# Reading an Antibody Interface on a Phage Protein

The target is an HK97 gp10 family phage protein from Pseudomonadota, possibly one domain of it. The binder is an antibody Fv, a heavy chain paired with a light chain.

Target sequence: MPVAVKLKGVEQEFAKKDRELTKFVNTSMRARAFQALGELKRVTPVDTGRARNSWSISKSGSYFRSSLGGVGSISPELLQPPSSLKIESLYVTNGVNYIDKLNAGSSQQAPSRFIESTVLRYFDIEGLVYLEVT

Starting binder, heavy then light: VH: EVKLVESGGGLVQPGGSLKLSCAASGITFSKFEMSWVRQTPEKRLEWVAYINASGSYTYYPDTVKGRFTISRDNAKNSLYLQMSSLRSEDTAMYYCAREPSVLSSRWQGAVWGAGTTVTVSS VL: DIQMTQSPSSLSASLGGKVTITCKASQDVYLTLAWYQHKPGKGPRLLIQYDEFLQPDIPSRFTGSGSGRDYSFSISNLEPEDIAIYYCLQDYSGRTFGGGTQLEIK

Predicted starting complex, target first:
Amino acid sequence: MPVAVKLKGVEQEFAKKDRELTKFVNTSMRARAFQALGELKRVTPVDTGRARNSWSISKSGSYFRSSLGGVGSISPELLQPPSSLKIESLYVTNGVNYIDKLNAGSSQQAPSRFIESTVLRYFDIEGLVYLEVT
Amino acid sequence: EVKLVESGGGLVQPGGSLKLSCAASGITFSKFEMSWVRQTPEKRLEWVAYINASGSYTYYPDTVKGRFTISRDNAKNSLYLQMSSLRSEDTAMYYCAREPSVLSSRWQGAVWGAGTTVTVSS
Amino acid sequence: DIQMTQSPSSLSASLGGKVTITCKASQDVYLTLAWYQHKPGKGPRLLIQYDEFLQPDIPSRFTGSGSGRDYSFSISNLEPEDIAIYYCLQDYSGRTFGGGTQLEIK
């Protein structure tokens, strides 16, 4: 089942009224997002590379990728300099239909809950949801 | 008036152990990520340990992994570095560092102590 | 590990002048480049974070720029208190400093 992780940003409320502080916080969140994706790619079990190359982070919890060797693991809007005074929520997603089995420890390359343990280095998590199939 | 004060440095033989402490004052210590950084006699800076605010996650470079342990006591506003299996290349000035963050709608810059010296020599 | 190649290893410049220090990373470091100042008897001081963001209470005569693997740091209107060793740091994967640049003022 594909996965979505909603990232909690406590600093967002503290920065919303100060333009320079808001730009700094937005840049900090983008930097931490790049770090989290890089580490997720590194620790994700590899066979064909499909799972490790299907991580994305974006402002949308509904954006999912499933790609063997795709470029742009990060949403194009996160590559832009911050232009908003508003602190935005972020989502880490993977569209691969067996990512839930990998996160349950199905591979010897990674322990169970490696997604949470990796993302928690950089962000608080509001939740992790697997996309169920009817 | 944020202050970080390191202690516990000294002379130790190769293979020995030493525990560094860092006392923090003037901050809500439990809200900050912390690190240990060292400067070698050759004036190179090396980051040697990281710990998140709760103490639930730590990270070490391969040069010290398995030999050094960072820990914190948030009730005592204290950061620690347990060093074991010390080598001559661990000789350095060791700095306690508060990572920059945003807290209470304010930009909280990095803060560093003045360091404590560790010498590993026969 | 990501290697940081910092140059030059030392600089000498006049008061009121401008100097530039460079760092090259062995791979992209995605917004995680920082610049530090270190003076004898004191802890290091963070000057610039996230490539170009000047830290609180740091004078605007310090600037950072660059992207990808190639980064530059400049000090304009040099003052005597700028005598120090300067380091870049990448924080993308692990944390690695450049070799440092000793700044002297003649």

Residues are numbered straight along each chain as shown. The structures are models, and every verdict on binding is a computer's estimate, read from how a structure prediction model rates the interface; nothing here is measured.

## The site and the starting contacts

The site is mostly helical. Target F24, T27, S28, A31, F34 and Q35 offer a mix of greasy and polar surface, with charged R30, R32 and R121 nearby and a loop running through L79, P81, P82 and S83.

In the starting model, light Y50 and F53 cover F24 and T27, while light Y30 and L31 reach F34. On the other side, heavy E33 forms a salt bridge with R32, and heavy V102 and W107 rest on F24. Each round below tests two swaps on the best design so far.

## Heavy CDR-H2 and CDR-H3, light CDR-L1 and CDR-L3

Heavy Y57, in CDR-H2, lies against target R121. Heavy S104, in CDR-H3, only grazes target F14. Do Y57F and S104K together weaken the interaction between the binder and the target?

Yes, the predicted interaction weakens, and the best design stays as it was. Heavy F57 still lies against R121, but K104 finds no lasting partner, and light Q49 loses F24. Perhaps a charged lysine gains little near greasy F14, though the round cannot separate the two swaps.

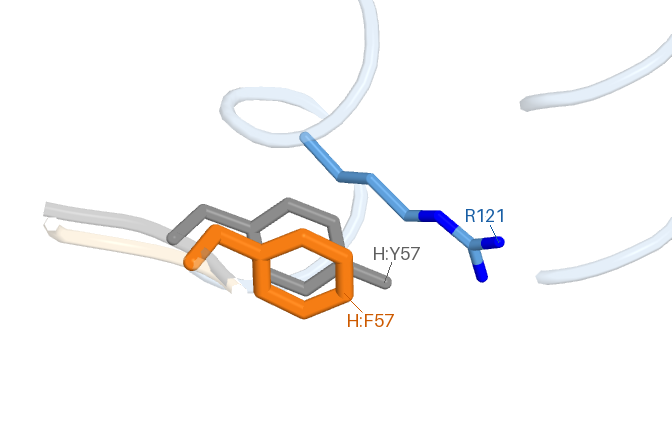
Heavy Y57F beside target R121, with the old side chain in gray, the new one in orange and the target in blue. Throughout, dashed lines are the polar contacts of just the one model drawn; a bond that most other predictions lack is treated as absent in the text.

Light L31, in CDR-L1, touches target R30, A31 and F34. Light D91, in CDR-L3, uses its backbone to hydrogen-bond Q35. Would L31Y with D91W be a step backward for this binder?

No, a step forward, by prediction, and both swaps are carried forward. Light Y31 keeps the old contacts, adds T27, and hydrogen-bonds R30 and the backbone of L78 and Q80. Light W91 keeps its backbone bond and now covers A31 and Q35. The pose also shifts, moving heavy V102 off F24 and V25. The larger aromatic side chains probably help by covering more surface, but their shares of the gain are unknown.

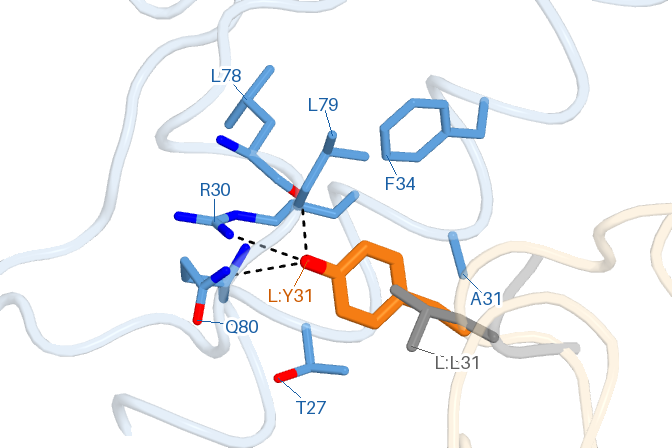
Light L31Y among target T27, R30, A31, F34, L78, L79 and Q80.

Heavy S54, in CDR-H2, just brushes target D124, and light Y30, in CDR-L1, rests on F34 and L79. Classify the S54K and Y30P variant as affinity-enhancing, affinity-reducing or neutral toward the target.

Affinity-reducing, and the predicted drop is large; neither swap is kept. Heavy K54 still just brushes D124, despite their opposite charges. Light P30 holds F34 but loses L79, and heavy V102 gives up contacts with S28 and R32. A likely factor is that proline is smaller than tyrosine and has no aromatic ring to lay on this greasy patch.

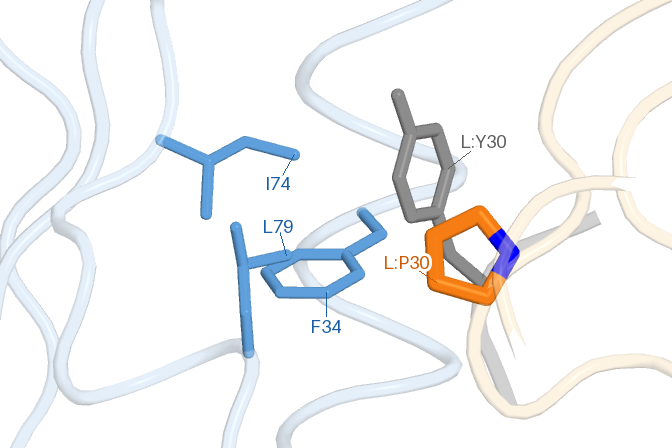
Light Y30P near target F34, I74 and L79.

Heavy S104 now grazes target L128, and light T32, in CDR-L1, sits against A31. Assuming the S104G and T32V variant were built, would it beat the best design so far at binding the target?

Most likely, yes, the prediction says, so both swaps are carried forward. Heavy G104 touches nothing steadily, and light V32 stays on A31. The pose shifts again: heavy V102 returns to L21, F24 and V25, leaving S28 and R32. Nonpolar valine may suit A31 better than threonine does, but the pair shares the credit.

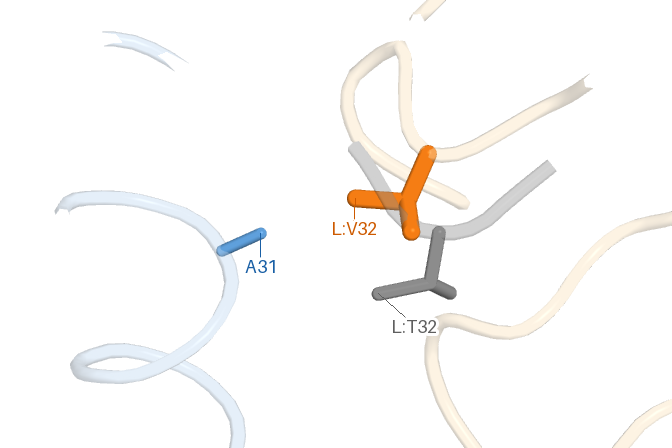
Light T32V against target A31.

## Light CDR-L1 and CDR-L2, heavy CDR-H2

In the new pose, light Y30 covers target F34, I74 and L79, while light Y31 lies on P81 and P82. Is the variant with Y30H and Y31Q worth pursuing for binding?

No, it is predicted to bind worse, and the best design stands. Light H30 keeps only F34, and Q31 has no steady contact. Light E52 also loses S83. The likely cost is aromatic surface, which both swaps reduce.

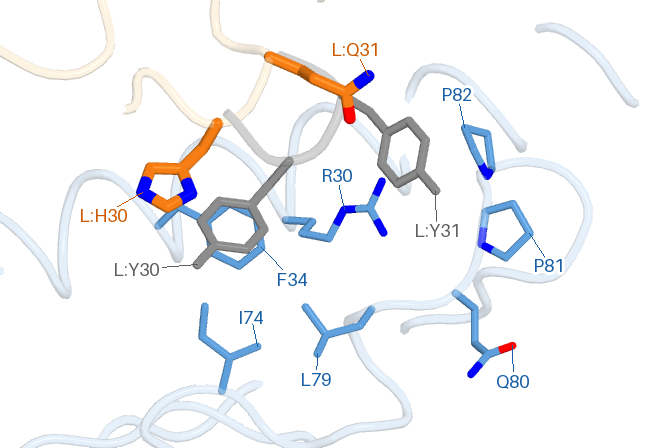
Light Y30H and Y31Q near target R30, F34, I74, L79, Q80, P81 and P82.

Heavy N52, in CDR-H2, rests on target D124. Light E52, in CDR-L2, touches P82 and S83, and its side chain hydrogen-bonds the backbone of S83. When you have a moment, how does the variant with heavy N52Y and light E52G compare with the best design so far in its affinity for the target?

It falls far short, by prediction, and is dropped. Heavy Y52 actually gains contacts: it meets R121 and D124 and hydrogen-bonds the backbone of R121 and Y122. Light G52 touches nothing, and light Y50 loses its hydrogen bond to S28. Glycine has no side chain to replace glutamate's, which may outweigh the heavy chain's gains.

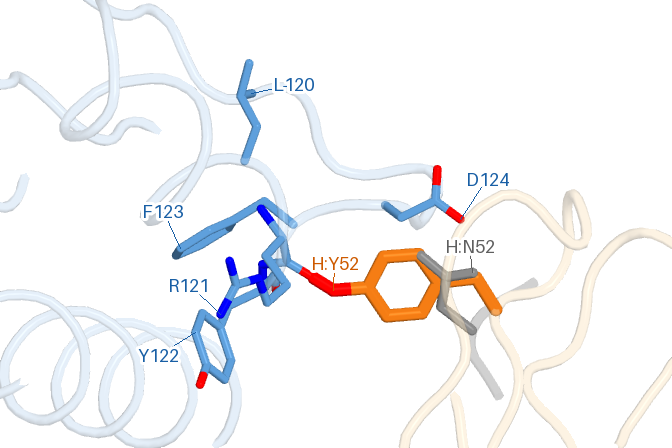
Heavy N52Y near target L120, R121, Y122, F123 and D124.

Light Y50, in CDR-L2, spans target F24, T27, S28 and A31 and hydrogen-bonds S28. Light Y31 still lies on P81 and P82. Does pairing Y31H with Y50L weaken the interaction between the binder and the target?

Yes, the model expects weaker binding, and neither swap is kept. Light H31 keeps P82 but not P81. Light L50 keeps F24, T27 and S28 but loses A31 and the hydrogen bond. Leucine cannot make that bond from its side chain, a plausible part of the loss.

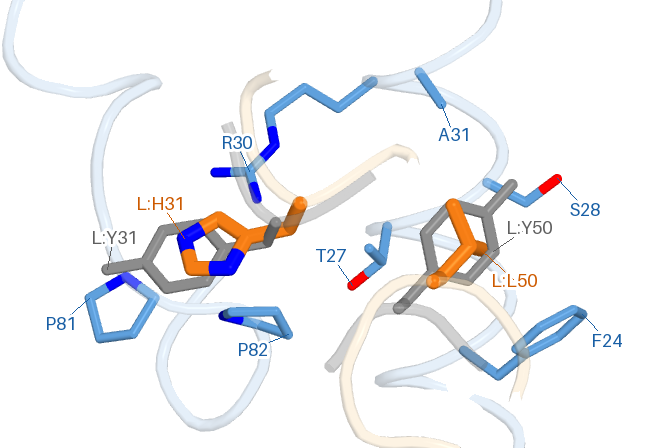
Light Y50L and Y31H near target F24, T27, S28, R30, A31, P81 and P82.

Heavy N52 rests on target D124, and light F53, in CDR-L2, covers K23, F24, T27 and P82. Would heavy N52S with light F53H be a step backward for this binder?

Yes, predicted binding worsens, and the best design is unchanged. Yet heavy S52 keeps D124 and adds a hydrogen bond to it, while light H53 keeps all four neighbors and gains a hydrogen bond to T27. The contacts do not explain the result. Histidine's greater polarity beside F24 is one possibility.

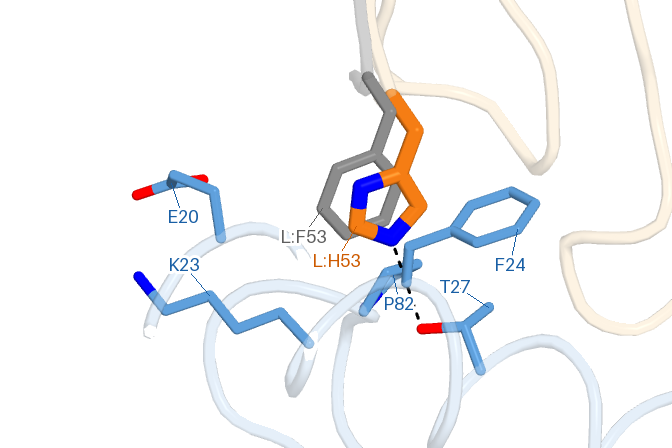
Light F53H near target E20, K23, F24, T27 and P82.

Heavy N52 and light Y50 come up again, with the same contacts: D124 for the first; F24, T27, S28 and A31 for the second. Classify the heavy N52Q and light Y50T variant as affinity-enhancing, affinity-reducing or neutral toward the target.

Affinity-reducing, by prediction, so the best design stays. Heavy Q52 reaches further, touching R121 and D124 and hydrogen-bonding the backbone of L120 and R121. Light T50 merely skims T27, A31 and P82, and light Q49 loses F24. Threonine is probably too small to fill tyrosine's place.

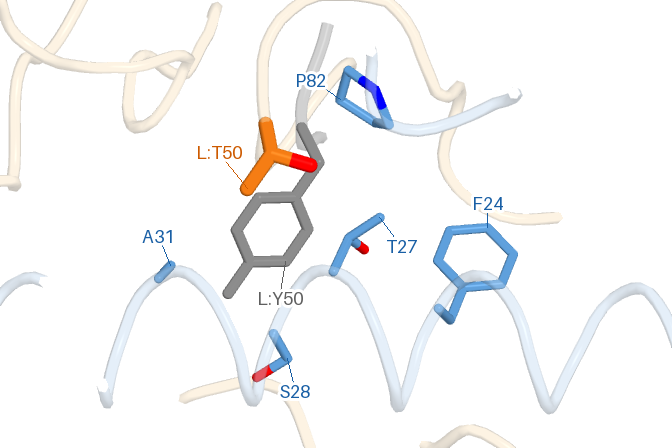
Light Y50T near target F24, T27, S28, A31 and P82.

Heavy S54 brushes target D124, and light Y50 keeps its broad contact with the helix. Assuming a variant with heavy S54V and light Y50N were built, would it beat the best design so far at binding the target?

Probably not; it is predicted to fall far short, and it is set aside. Heavy V54 brushes D124 much as before. Light N50 touches and hydrogen-bonds T27 but loses F24, S28 and A31. New contacts from light Y31 and W91 do not rescue the score. Small, polar asparagine is likely a poor cover for F24.

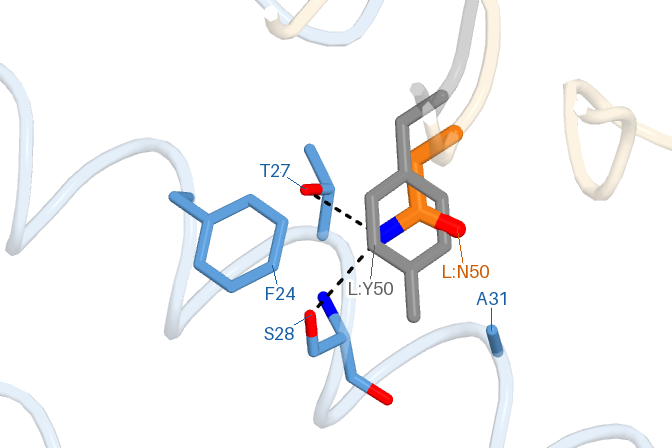
Light Y50N near target F24, T27, S28 and A31.

## Heavy CDR-H2 and CDR-H3, with the light loops

Heavy Y57 lies against target R121. Heavy S105, in CDR-H3, touches F14, and its side chain hydrogen-bonds that residue's backbone. Is the Y57T and S105N variant worth pursuing for binding?

Not for binding; the prediction is about the same, and the best design remains. Heavy T57 hardly meets R121, N105 keeps F14 without the hydrogen bond, and heavy W107 loses L21. These losses would suggest weaker binding, so the contacts do not explain the even result.

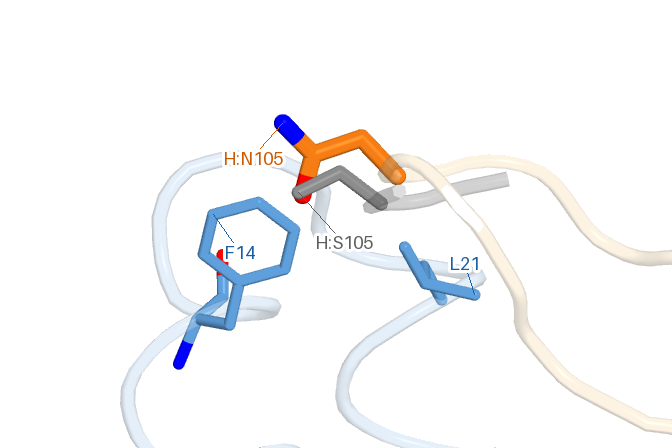
Heavy S105N near target F14 and L21.

Heavy N52 touches target D124, and light Y31 covers P81 and P82. When you have a moment, how does the variant with heavy N52T and light Y31E compare with the best design so far in its affinity for the target?

It falls far short, the model predicts, and is not kept. Heavy T52 has no steady contact. Light E31 grazes oppositely charged R30 but abandons both prolines. A charged glutamate is probably a poor substitute for an aromatic ring there, though the heavy swap may share the blame.

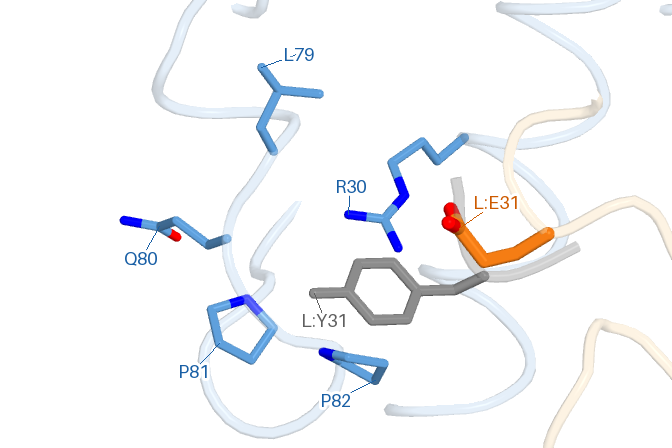
Light Y31E near target R30, L79, Q80, P81 and P82.

Heavy N52 rests on target D124, while heavy S105 touches F14 and hydrogen-bonds its backbone. Does combining N52S with S105G weaken the interaction between the binder and the target?

No, the predicted interaction tightens, and both swaps are carried forward. Heavy S52 keeps D124 and adds a hydrogen bond. Heavy G105 leaves F14, but its backbone and that of G104 now hydrogen-bond E11, and the backbone of heavy A53 bonds D124. These new polar links to acidic residues probably help; the swaps' separate shares are unknown.

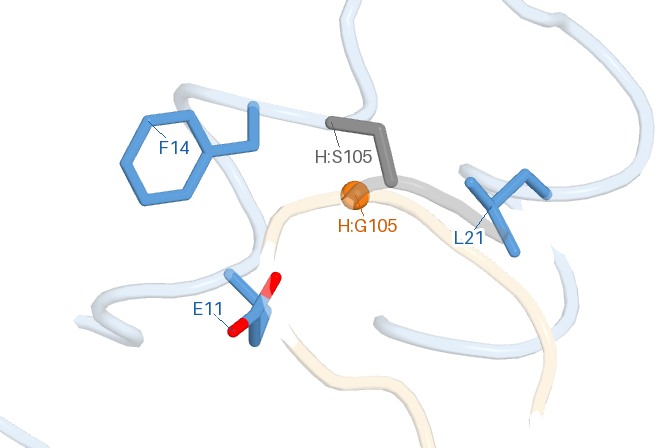
Heavy S105G near target E11, F14 and L21.

Heavy Y57 lies against target R121, and light F53 covers K23, F24, T27 and P82. Would heavy Y57K with light F53L be a step backward for this binder?

No, more like standing still, by prediction, and the best design is retained. Heavy K57 touches R121 and Y122. Light L53 loses T27 but keeps the other three. Leucine, like phenylalanine, is nonpolar, which may be why it is tolerated.

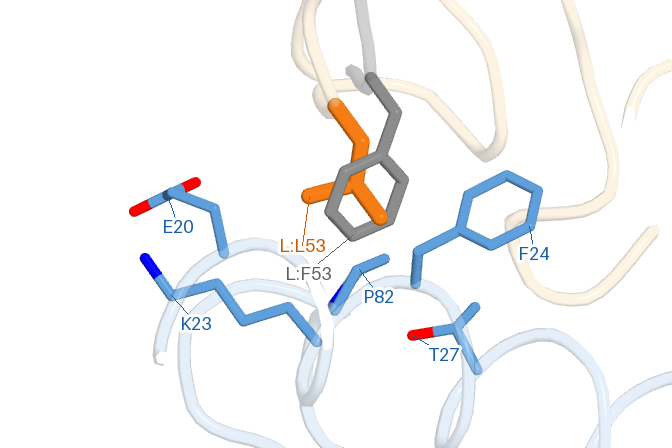
Light F53L near target E20, K23, F24, T27 and P82.

## Light CDR-L1 and CDR-L2, with heavy CDR-H3

Light Y50 spans target F24, T27, S28 and A31, with a hydrogen bond to S28. Light E52 touches P82 and S83 and hydrogen-bonds the backbone of S83. Classify the Y50R and E52M variant as affinity-enhancing, affinity-reducing or neutral toward the target.

Affinity-reducing, with a large predicted drop, so neither swap is kept. The model is unsure how this variant would sit on the target, so there are no new contacts to trust. Arginine's charge may suit greasy F24 poorly, but losing E52 could matter too.

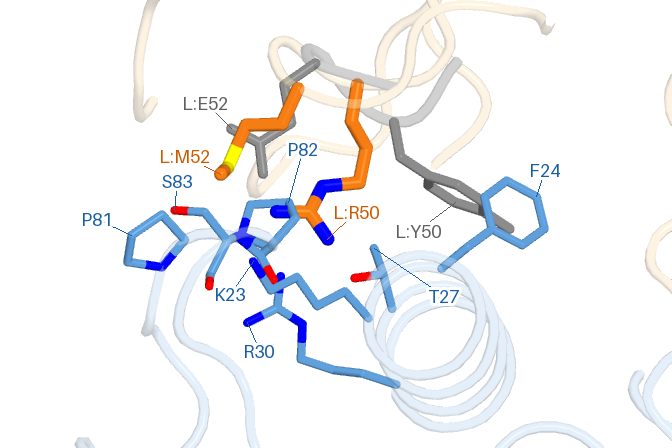
Light Y50R and E52M near target K23, F24, T27, R30, P81, P82 and S83, with the variant laid onto the earlier design's pose.

Heavy R106, in CDR-H3, grazes target L21, and light Y31 now covers Q80, P81 and P82. Assuming the heavy R106K and light Y31D variant were built, would it beat the best design so far at binding the target?

Probably not; it is predicted to fall short, and the best design stands. Heavy K106 grazes L21 as before. Light D31 only skims R30, light Y30 loses L79, and light E52 loses its bond to the S83 backbone. Short, charged aspartate likely cannot cover the prolines as tyrosine does.

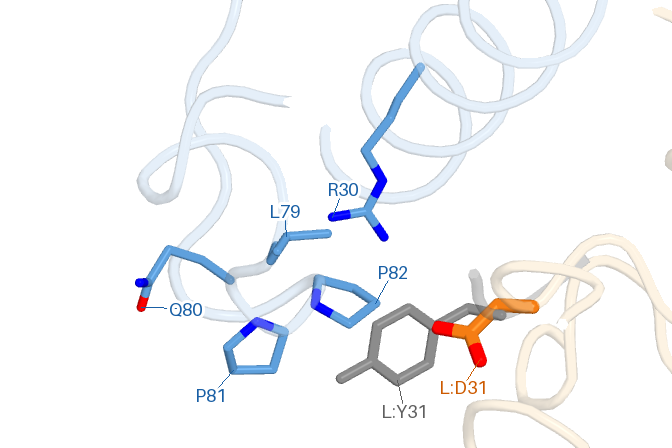
Light Y31D near target R30, L79, Q80, P81 and P82.

Heavy G104 hydrogen-bonds target E11 through its backbone, and light Y50 keeps its place on F24, T27, S28 and A31. Is the variant with heavy G104P and light Y50R worth pursuing for binding?

No, it is predicted to bind far worse, and it is not kept. Again the model cannot place the variant with confidence, so contacts offer no explanation. Arginine's charge beside F24 is a reasonable suspect, but proline at 104 may contribute.

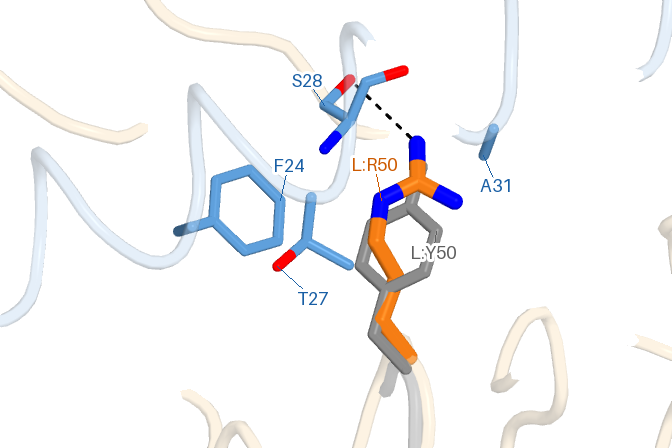
Light Y50R near target F24, T27, S28 and A31.

## The finished interface

The overall best design carries heavy N52S, S104G and S105G with light L31Y, T32V and D91W. It is predicted to bind far better than the start.

Final binder, heavy then light: VH: EVKLVESGGGLVQPGGSLKLSCAASGITFSKFEMSWVRQTPEKRLEWVAYISASGSYTYYPDTVKGRFTISRDNAKNSLYLQMSSLRSEDTAMYYCAREPSVLGGRWQGAVWGAGTTVTVSS VL: DIQMTQSPSSLSASLGGKVTITCKASQDVYYVLAWYQHKPGKGPRLLIQYDEFLQPDIPSRFTGSGSGRDYSFSISNLEPEDIAIYYCLQWYSGRTFGGGTQLEIK

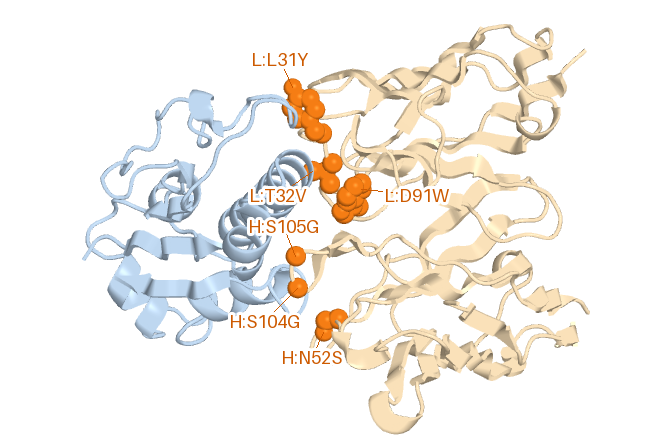
The whole final complex, with the target in pale blue, the binder in pale orange and the side chains that differ from the start as orange spheres.

## What this target wants from a binder

The predictions favor aromatic side chains on the light chain. Y50 anchors the helix at F24, T27, S28 and A31: leucine, threonine, asparagine and arginine all came with predicted losses, always beside a second swap. Tyrosine also looks best at light 31, by the prolines, where glutamine, histidine, glutamate and aspartate all sat in weaker variants. Light Y30 covers F34, I74 and L79, and neither proline nor histidine fared well there.

Light 53 seems to want a nonpolar side chain: leucine held even, while histidine came with a loss. Light E52 is worth keeping for S83, since both variants lacking it fell sharply, though each carried another change.

On the heavy chain, the predictions favor a small polar residue at 52, facing D124. The evidence is mixed, because serine appeared in one weaker variant and one stronger one. Glycines at 104 and 105 go with backbone bonds to E11; lysine or proline at 104 is best avoided. Heavy 57 looks more forgiving, as threonine and lysine came out even, although phenylalanine was in a weaker pair. Heavy E33, paired with R32, and heavy V102, on L21, F24 and V25, were never swapped, so their importance is inferred from contacts alone.

Above all, avoid placing charge at light 31 or 50, or trading their broad aromatic cover for something small.